Interviewer: What surface does this minibinder cover on its target, a DUF2147 domain-containing protein?

The target sequence is: MKKLAWAACALVALAGAAAAEPLVGTWRTAPDDNGNSGLVQVAPCGAQLCGQLVKAFGPGGAEIASPNLGRNIISETVAKGGGEYRGKVFAPDSGKTYNSKLMLSGSSLSVSGCVLGFCREGGVWQKVQ

The starting binder is: PEFDPSEVISPRDALRRFLYYFENGLIEPAEQVYRYLAALNGDDDEDFSLEEYARFAEEVLAQ

Computed backbone of the complex, before any changes:
């Protein structure tokens, strides 16, 4: 009986850590080179984090159709500490997937695409919920 | 000019050498720098062409 109580407490601690993952939520992306943006819903995907495009907006802010709806914009993402995350990010305007460097600060997420260790800033995403 | 990895002073120096070679049509040395950078990062499976990487390199170096 005492061993089951300690196991339950350990499981509660792990569940609490998962519930406290600050990248989880919905993010409004910065406009891309074509002026398009979207809502990316970030959630756990196994031991990693993934972000699926759930809405797309055109340059004027109106909702538009997109072949990328439902696509993981962010994938294979893991926390590195200090608000840094690393993984993959898909850029719809280029059709390329980059290694990602994400820097979380409050409700803002700096998103960079990296190739062979060099990173280019892609924009800042704002948390909407 | 030939690419000599022993003369590279930083990864950013290698990136400048890559762009110089590629923009001057020196494709073999450009490929050698690309592979050098891939080896440094442990990333042998890149989906980027030399031209795509050159455009990316221009943006990185402009920062």
């Amino acid at each position: 009986m005492k061993k089951l109580a300690w196991a339950a407490c350990a499981l509660v601690a792990l569940a609490g850590a998962a519930a406290a993952e600050p990248l989880v939520g919905t993010w409004r992306t910065a406009p891309d080179d074509n002026g398009n943006s979207g809502l990316v819903q970030v959630a756990p995907c196994g031991a990693q984090l993934c972000g699926q495009l759930v809405k797309a907006f055109g340059p004027g802010g109106a909702e538009i159709a997109s072949p990328n709806l439902g696509r993981n914009i962010i994938s294979e993402t893991v926390a590195k500490g200090g608000g840094e995350y690393r993984g993959k990010v898909f850029a719809p305007d280029s059709g390329k997937t980059y290694n990602s460097k994400l820097m979380l600060s409050g409700s803002s997420l700096s998103v960079s695409g990296c190739v062979l260790g060099f990173c280019r800033e892609g924009g800042v995403w704002q948390k909407v919920q | 000019p030939e690419f000599d990895p022993s003369e590279v002073i930083s990864p950013r120096d290698a990136l400048r050498r890559f762009l110089y070679y590629f923009e001057n049509g020196l494709i073999e040395p450009a490929e050698q720098v690309y592979r050098y950078l891939a080896a440094l990062n442990g990333d042998d499976d890149e989906d980027f062409s030399l031209e795509e990487y050159a455009r990316f390199a221009e943006e990185v170096l402009a920062q």

Designer: It covers the strands around target K96 and Y98 and from C114 to R120, including a loop at L116 and G117. Target V115, L116 and F118 form a hydrophobic patch flanked by positively charged K96 and R120. Every structure and binding effect here is a computed guess, presumably reasonable but not measured.

Interviewer: What happens with L15F in the binder?

Designer: L15, in helix 1, rests against target F118. The mutant is a far poorer predicted binder, with no reliable placement on the target. The larger ring probably crowds a space that suits leucine.

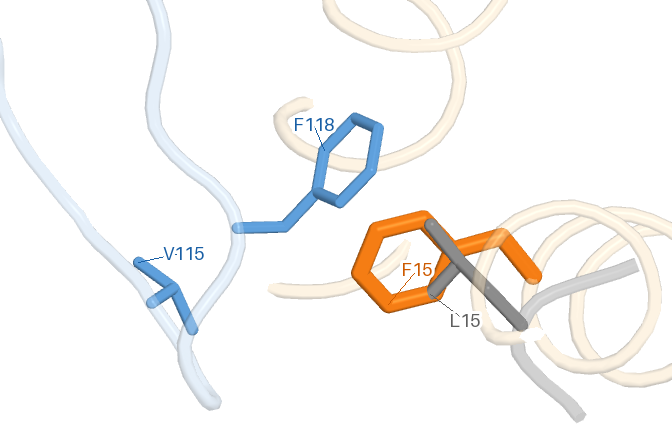
L15F beside target V115 and F118, with the old side chain gray, the new one orange and target residues blue. In every panel, a dashed line is a polar contact in that particular model; the text counts only contacts that most of the models share.

Interviewer: And D45G?

Designer: D45 sits in the loop between helices 2 and 3, without lasting target contact. This is a far better predicted binder and becomes the incumbent, the design that further changes build on. Glycine makes no steady contact either, but binder A38 now meets target L116 and binder N41 hydrogen-bonds to the target G117 backbone, while binder P11 leaves target F118. Glycine's flexibility may let the loop settle more favorably.

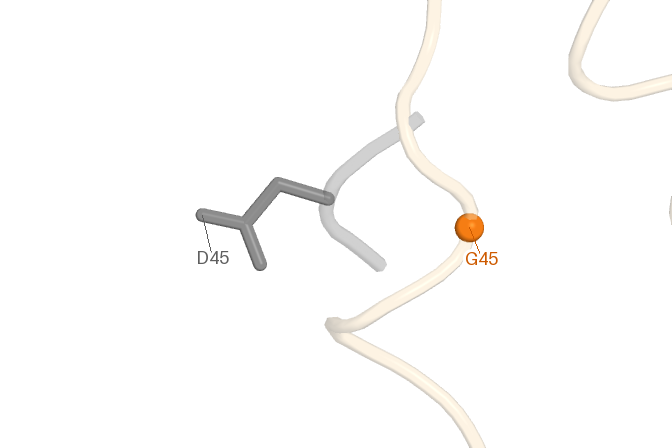
D45G, with the old binder laid onto the new pose and no target residue near enough to draw.

Interviewer: What about F48V+F56D?

Designer: Loop residue F48 touches target K96, Y98 and V115, while F56 in helix 3 lies across target C114, V115 and F118 through R120. The result is a much poorer predicted binder with no dependable pose. Shrinking one ring and replacing the other with a charge probably strips away hydrophobic packing, though their effects cannot be separated.

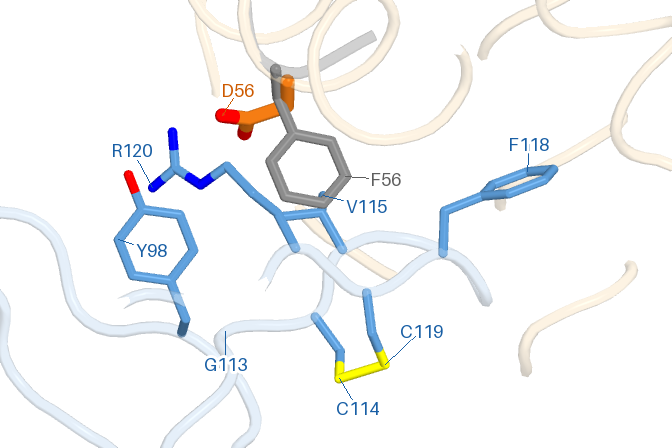
F56D laid onto the earlier pose, with target residues including Y98, V115, F118 and R120.

Interviewer: How does Y53R+F56L fare?

Designer: Y53, also in helix 3, covers target V115 and L116, beside the broad footprint of binder F56. This too is a far poorer predicted binder, and its placement is uncertain. Leucine may cover too little surface, arginine may suit the nonpolar patch badly, or both.

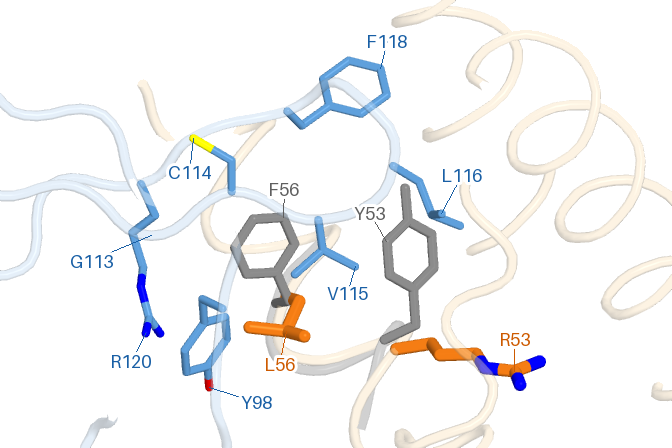
Y53R+F56L laid onto the earlier pose, with target residues including Y98, V115, L116 and F118.

Interviewer: And Y34F+D47G?

Designer: Y34 in helix 2 touches target L116, and loop residue D47 hydrogen-bonds through its backbone to target K96. The pair makes a much poorer predicted binder. Both contacts survive, but binder A38 leaves target L116 and binder N41 loses its bond to target G117. A subtle shift in seating may be responsible, and either change could cause it.

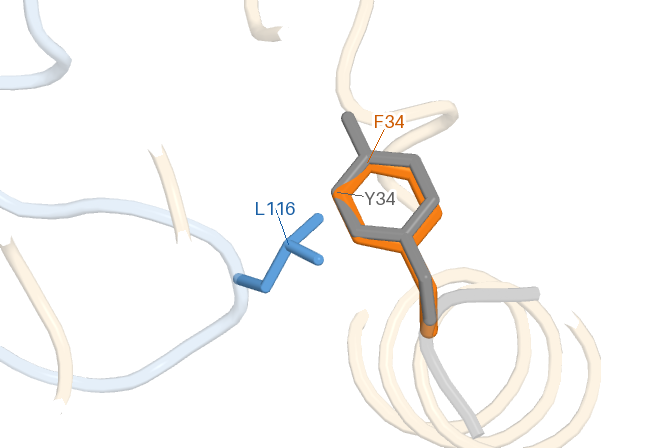
Y34F beside target L116.

Interviewer: What does E52D do?

Designer: E52 in helix 3 forms a salt bridge with target K96. Shortening it gives a far poorer predicted binder. The bridge persists, and binder D43 gains hydrogen bonds to target N99 and the L116 backbone. Binder A38 leaves L116, and binder N41 trades its bond to target G117 for simple contact. The shorter acid may pull the binder out of position, but the contacts do not clearly explain the drop.

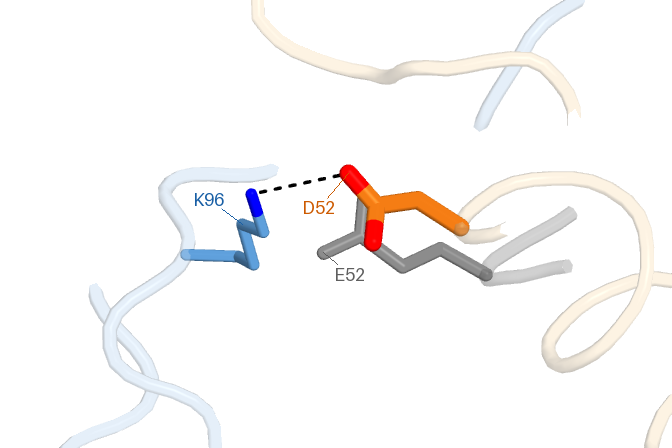
E52D beside target K96.

Interviewer: What about D43F+E52D?

Designer: In the incumbent, loop residue D43 leans on target L116 while E52 pairs with target K96. The mutant is a far poorer predicted binder, lacking a trustworthy pose. E52D is already costly alone, so this shows only that phenylalanine does not rescue it.

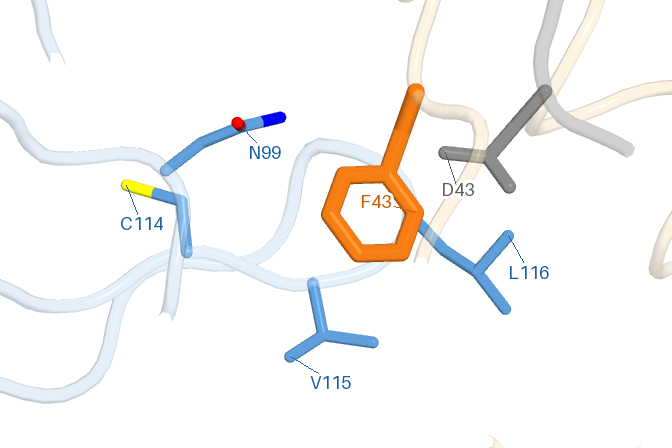
D43F with target N99, C114, V115 and L116.

Interviewer: And R12E+D47G?

Designer: R12 in helix 1 grazes target F118, and the D47 backbone bonds to target K96. This is a better predicted binder, so both changes join D45G in the incumbent. Both positions keep their contacts. Elsewhere, binder D43 gains bonds to target N99 and the L116 backbone, binder A38 leaves L116, and binder N41 touches target G117 instead of bonding to it.

E52D produces that same rearrangement, so it cannot by itself explain the gain. The charge reversal or a more flexible loop might help. D47G is evidently acceptable here, which casts suspicion on Y34F in the earlier pair without proving it harmful.

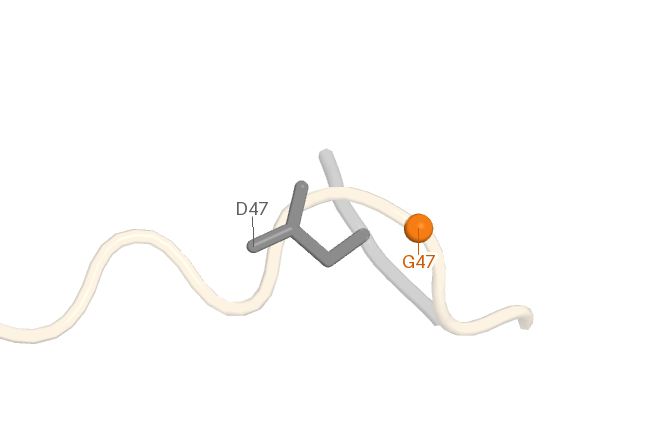
D47G, with no target residue near enough to draw.

Interviewer: How about G47W+Y53W?

Designer: G47 supplies the backbone bond to target K96, and Y53 sits against target V115 and L116. Two tryptophans make a much poorer predicted binder, with no convincing bound arrangement. They may restrict the loop or overfill the space beside the hydrophobic patch.

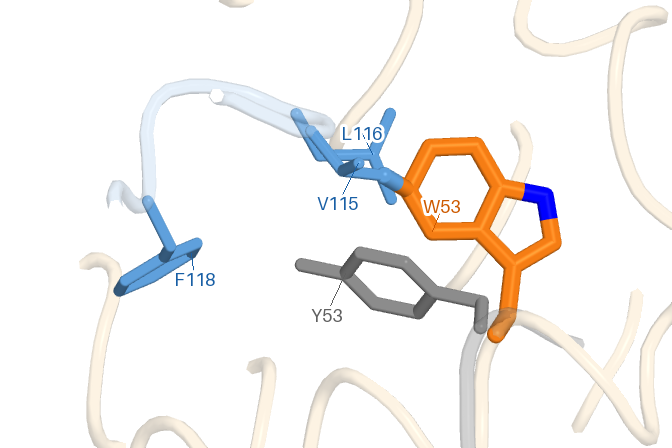
Y53W with target V115, L116 and F118.

Interviewer: What comes of L37F?

Designer: L37 in helix 2 contacts both target L116 and F118. The mutant is a far poorer predicted binder. Phenylalanine reaches the same pair, but binder N41 loses target G117 and binder D43 loses its bond to the L116 backbone. The added bulk probably pushes the target loop away from those neighbors.

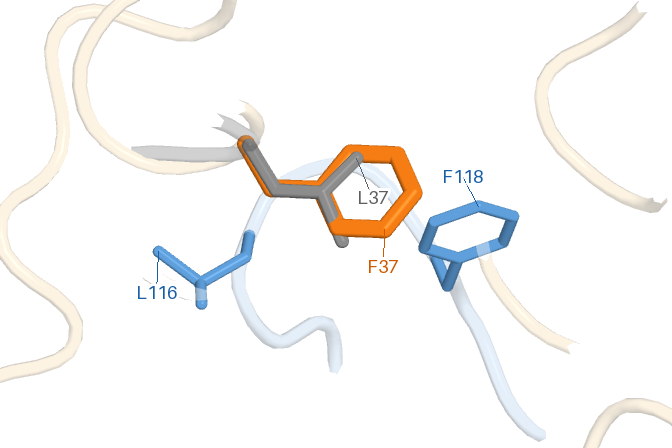
L37F with target L116 and F118.

Interviewer: And A38Y+N41Y?

Designer: Both lie in helix 2. A38 only brushes target L116, whereas N41 bonds to its backbone and touches both it and G117. This is a poorer predicted binder. Both tyrosines contact L116, and Y41 also meets G117, but the hydrogen bond from position 41 disappears and binder D43 loses hold of L116. The rings seem to gain packing at the expense of polar contacts.

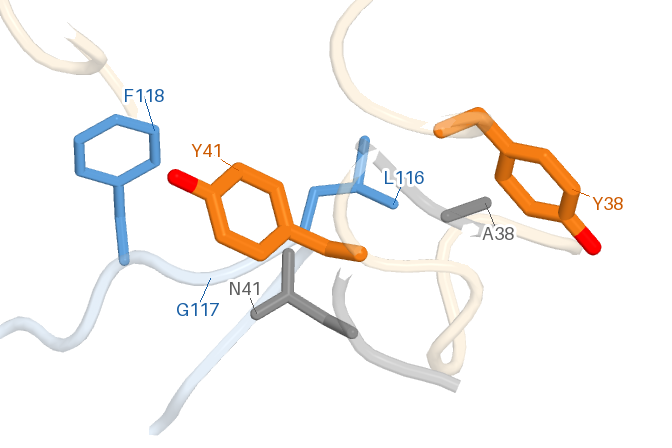
A38Y+N41Y with target L116, G117 and F118.

Interviewer: What about L37I+N41M?

Designer: L37 spans target L116 and F118, and N41 bonds to the target loop's backbone. Together the changes yield a far poorer predicted binder. Isoleucine keeps both partners, while methionine adds target F118 but gives up the hydrogen bond. The cost may come from methionine's length or from isoleucine's branching near the helix backbone.

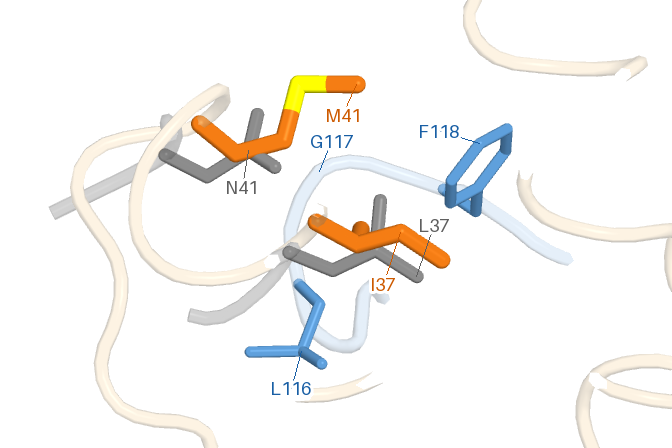
L37I+N41M with target L116, G117 and F118.

Interviewer: How does Q63T compare?

Designer: Q63, at the binder's C-terminus, hydrogen-bonds to the backbone of target C119. Threonine makes it a poorer predicted binder. The new residue has no persistent target contact, probably because it is too short to reach.

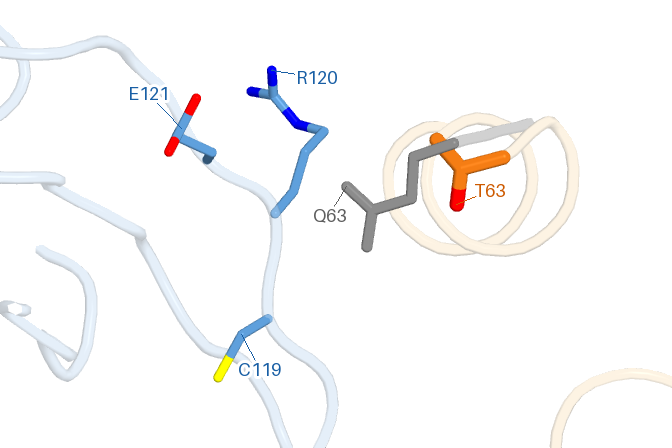
Q63T with target C119, R120 and E121.

Interviewer: And E12I+D43M?

Designer: E12 skims target F118, while D43 bonds to target N99 and the L116 backbone. The mutant is a poorer predicted binder. Isoleucine settles against F118, but methionine holds no steady contact, and binder N41 slips off target G117. Losing the aspartate's bonds plausibly outweighs the added packing.

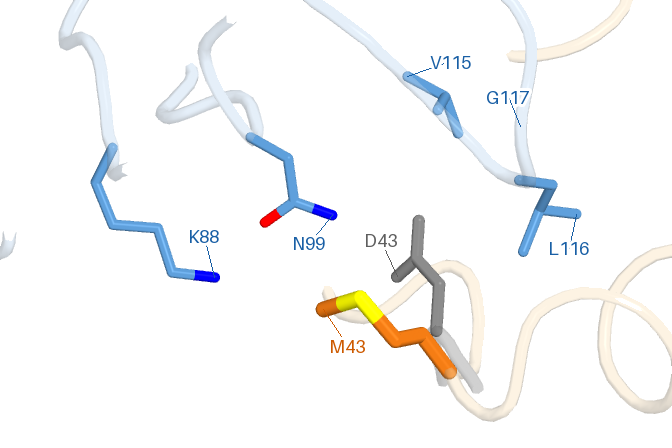
D43M with target K88, N99, V115, L116 and G117.

Interviewer: What happens with I9T+G45D?

Designer: Both are loop residues, I9 without stable target contact and G45 just reaching target L116. This is a poorer predicted binder. Neither replacement engages the target, and binder N41 loses target G117. That fits the earlier preference for glycine at 45, although I9T may contribute.

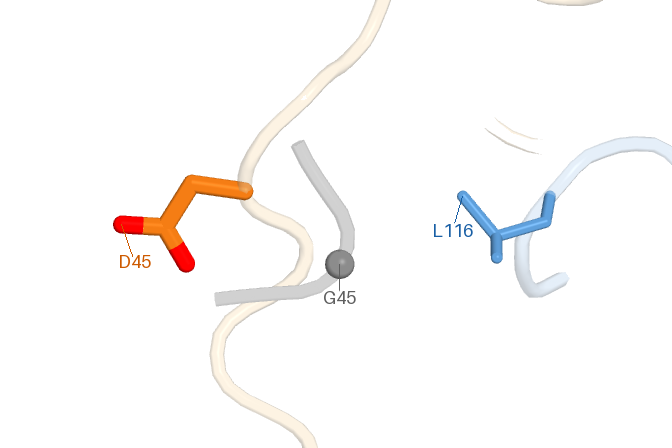
G45D near target L116.

Interviewer: And L15D?

Designer: L15 still rests on target F118. Aspartate gives a much poorer predicted binder that cannot be placed with confidence. Burying a charge against that ring is probably costly. Taken with L15F, this suggests the position needs both nonpolar character and moderate size.

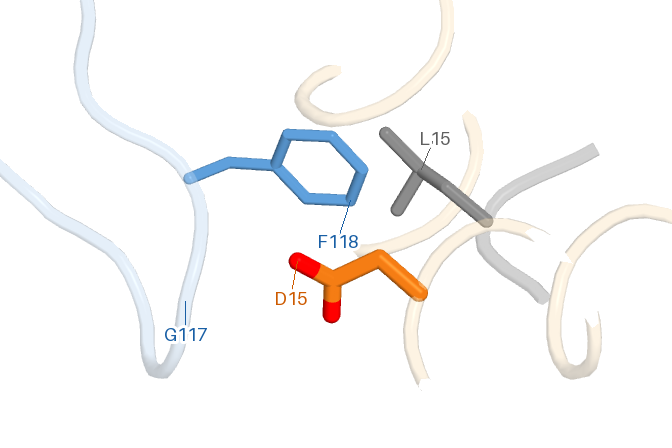
L15D with target G117 and F118.

Interviewer: What about N41S+E59D?

Designer: N41 touches target L116 and G117 and bonds to the L116 backbone, while E59 in helix 3 forms a salt bridge with target R120. The mutant is a better predicted binder and becomes the incumbent. Serine keeps only the packing against L116, and aspartate retains both contact and bridge with R120. The asparagine's hydrogen bond therefore looks dispensable. A small residue may fit more easily at 41, but neither change is isolated and no new contact explains the gain.

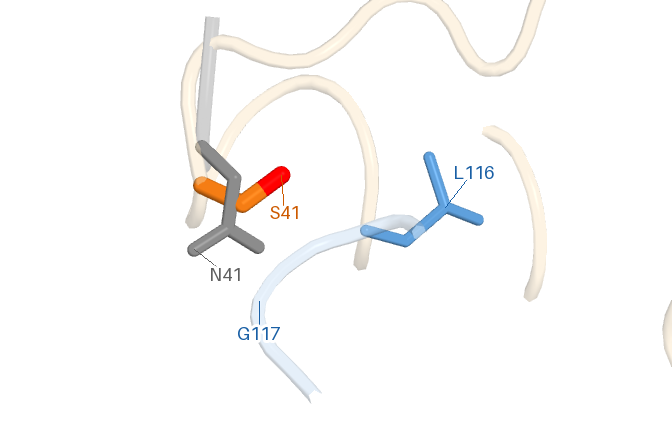
N41S with target L116 and G117.

Interviewer: Which design comes out best overall?

Designer: That incumbent, carrying R12E+N41S+D45G+D47G+E59D. It is a far better predicted binder than the start, with a confidently modelled interface.

Its sequence is: PEFDPSEVISPEDALRRFLYYFENGLIEPAEQVYRYLAALSGDDGEGFSLEEYARFAEDVLAQ

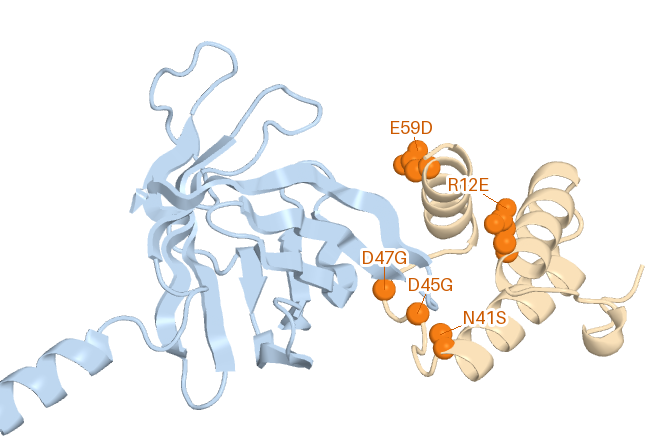
The final complex, with the target pale blue, the binder pale orange and side chains that differ from the start as orange spheres.

Interviewer: So what does this target want from a binder?

Designer: The predictions favor a closely fitted hydrophobic cover for target V115, L116 and F118. On the binder, that means leucines at 15 and 37, supported by P11 and V60, and the aromatics Y34, F48, Y53 and F56, though the evidence for those rings comes from paired changes.

Around that core, they favor binder glutamate at 52 for target K96, an acid at 59 for target R120, aspartate at 43 for target N99 and the L116 backbone, and glutamine at 63 for the target C119 backbone. Binder position 45 prefers glycine to aspartate, while serine at 41, glycine at 47 and glutamate at 12 are favored only as members of pairs.

They argue against putting charge in the hydrophobic core, adding bulk around target L116 and F118, and shortening the binder side chains that reach target K96 and C119.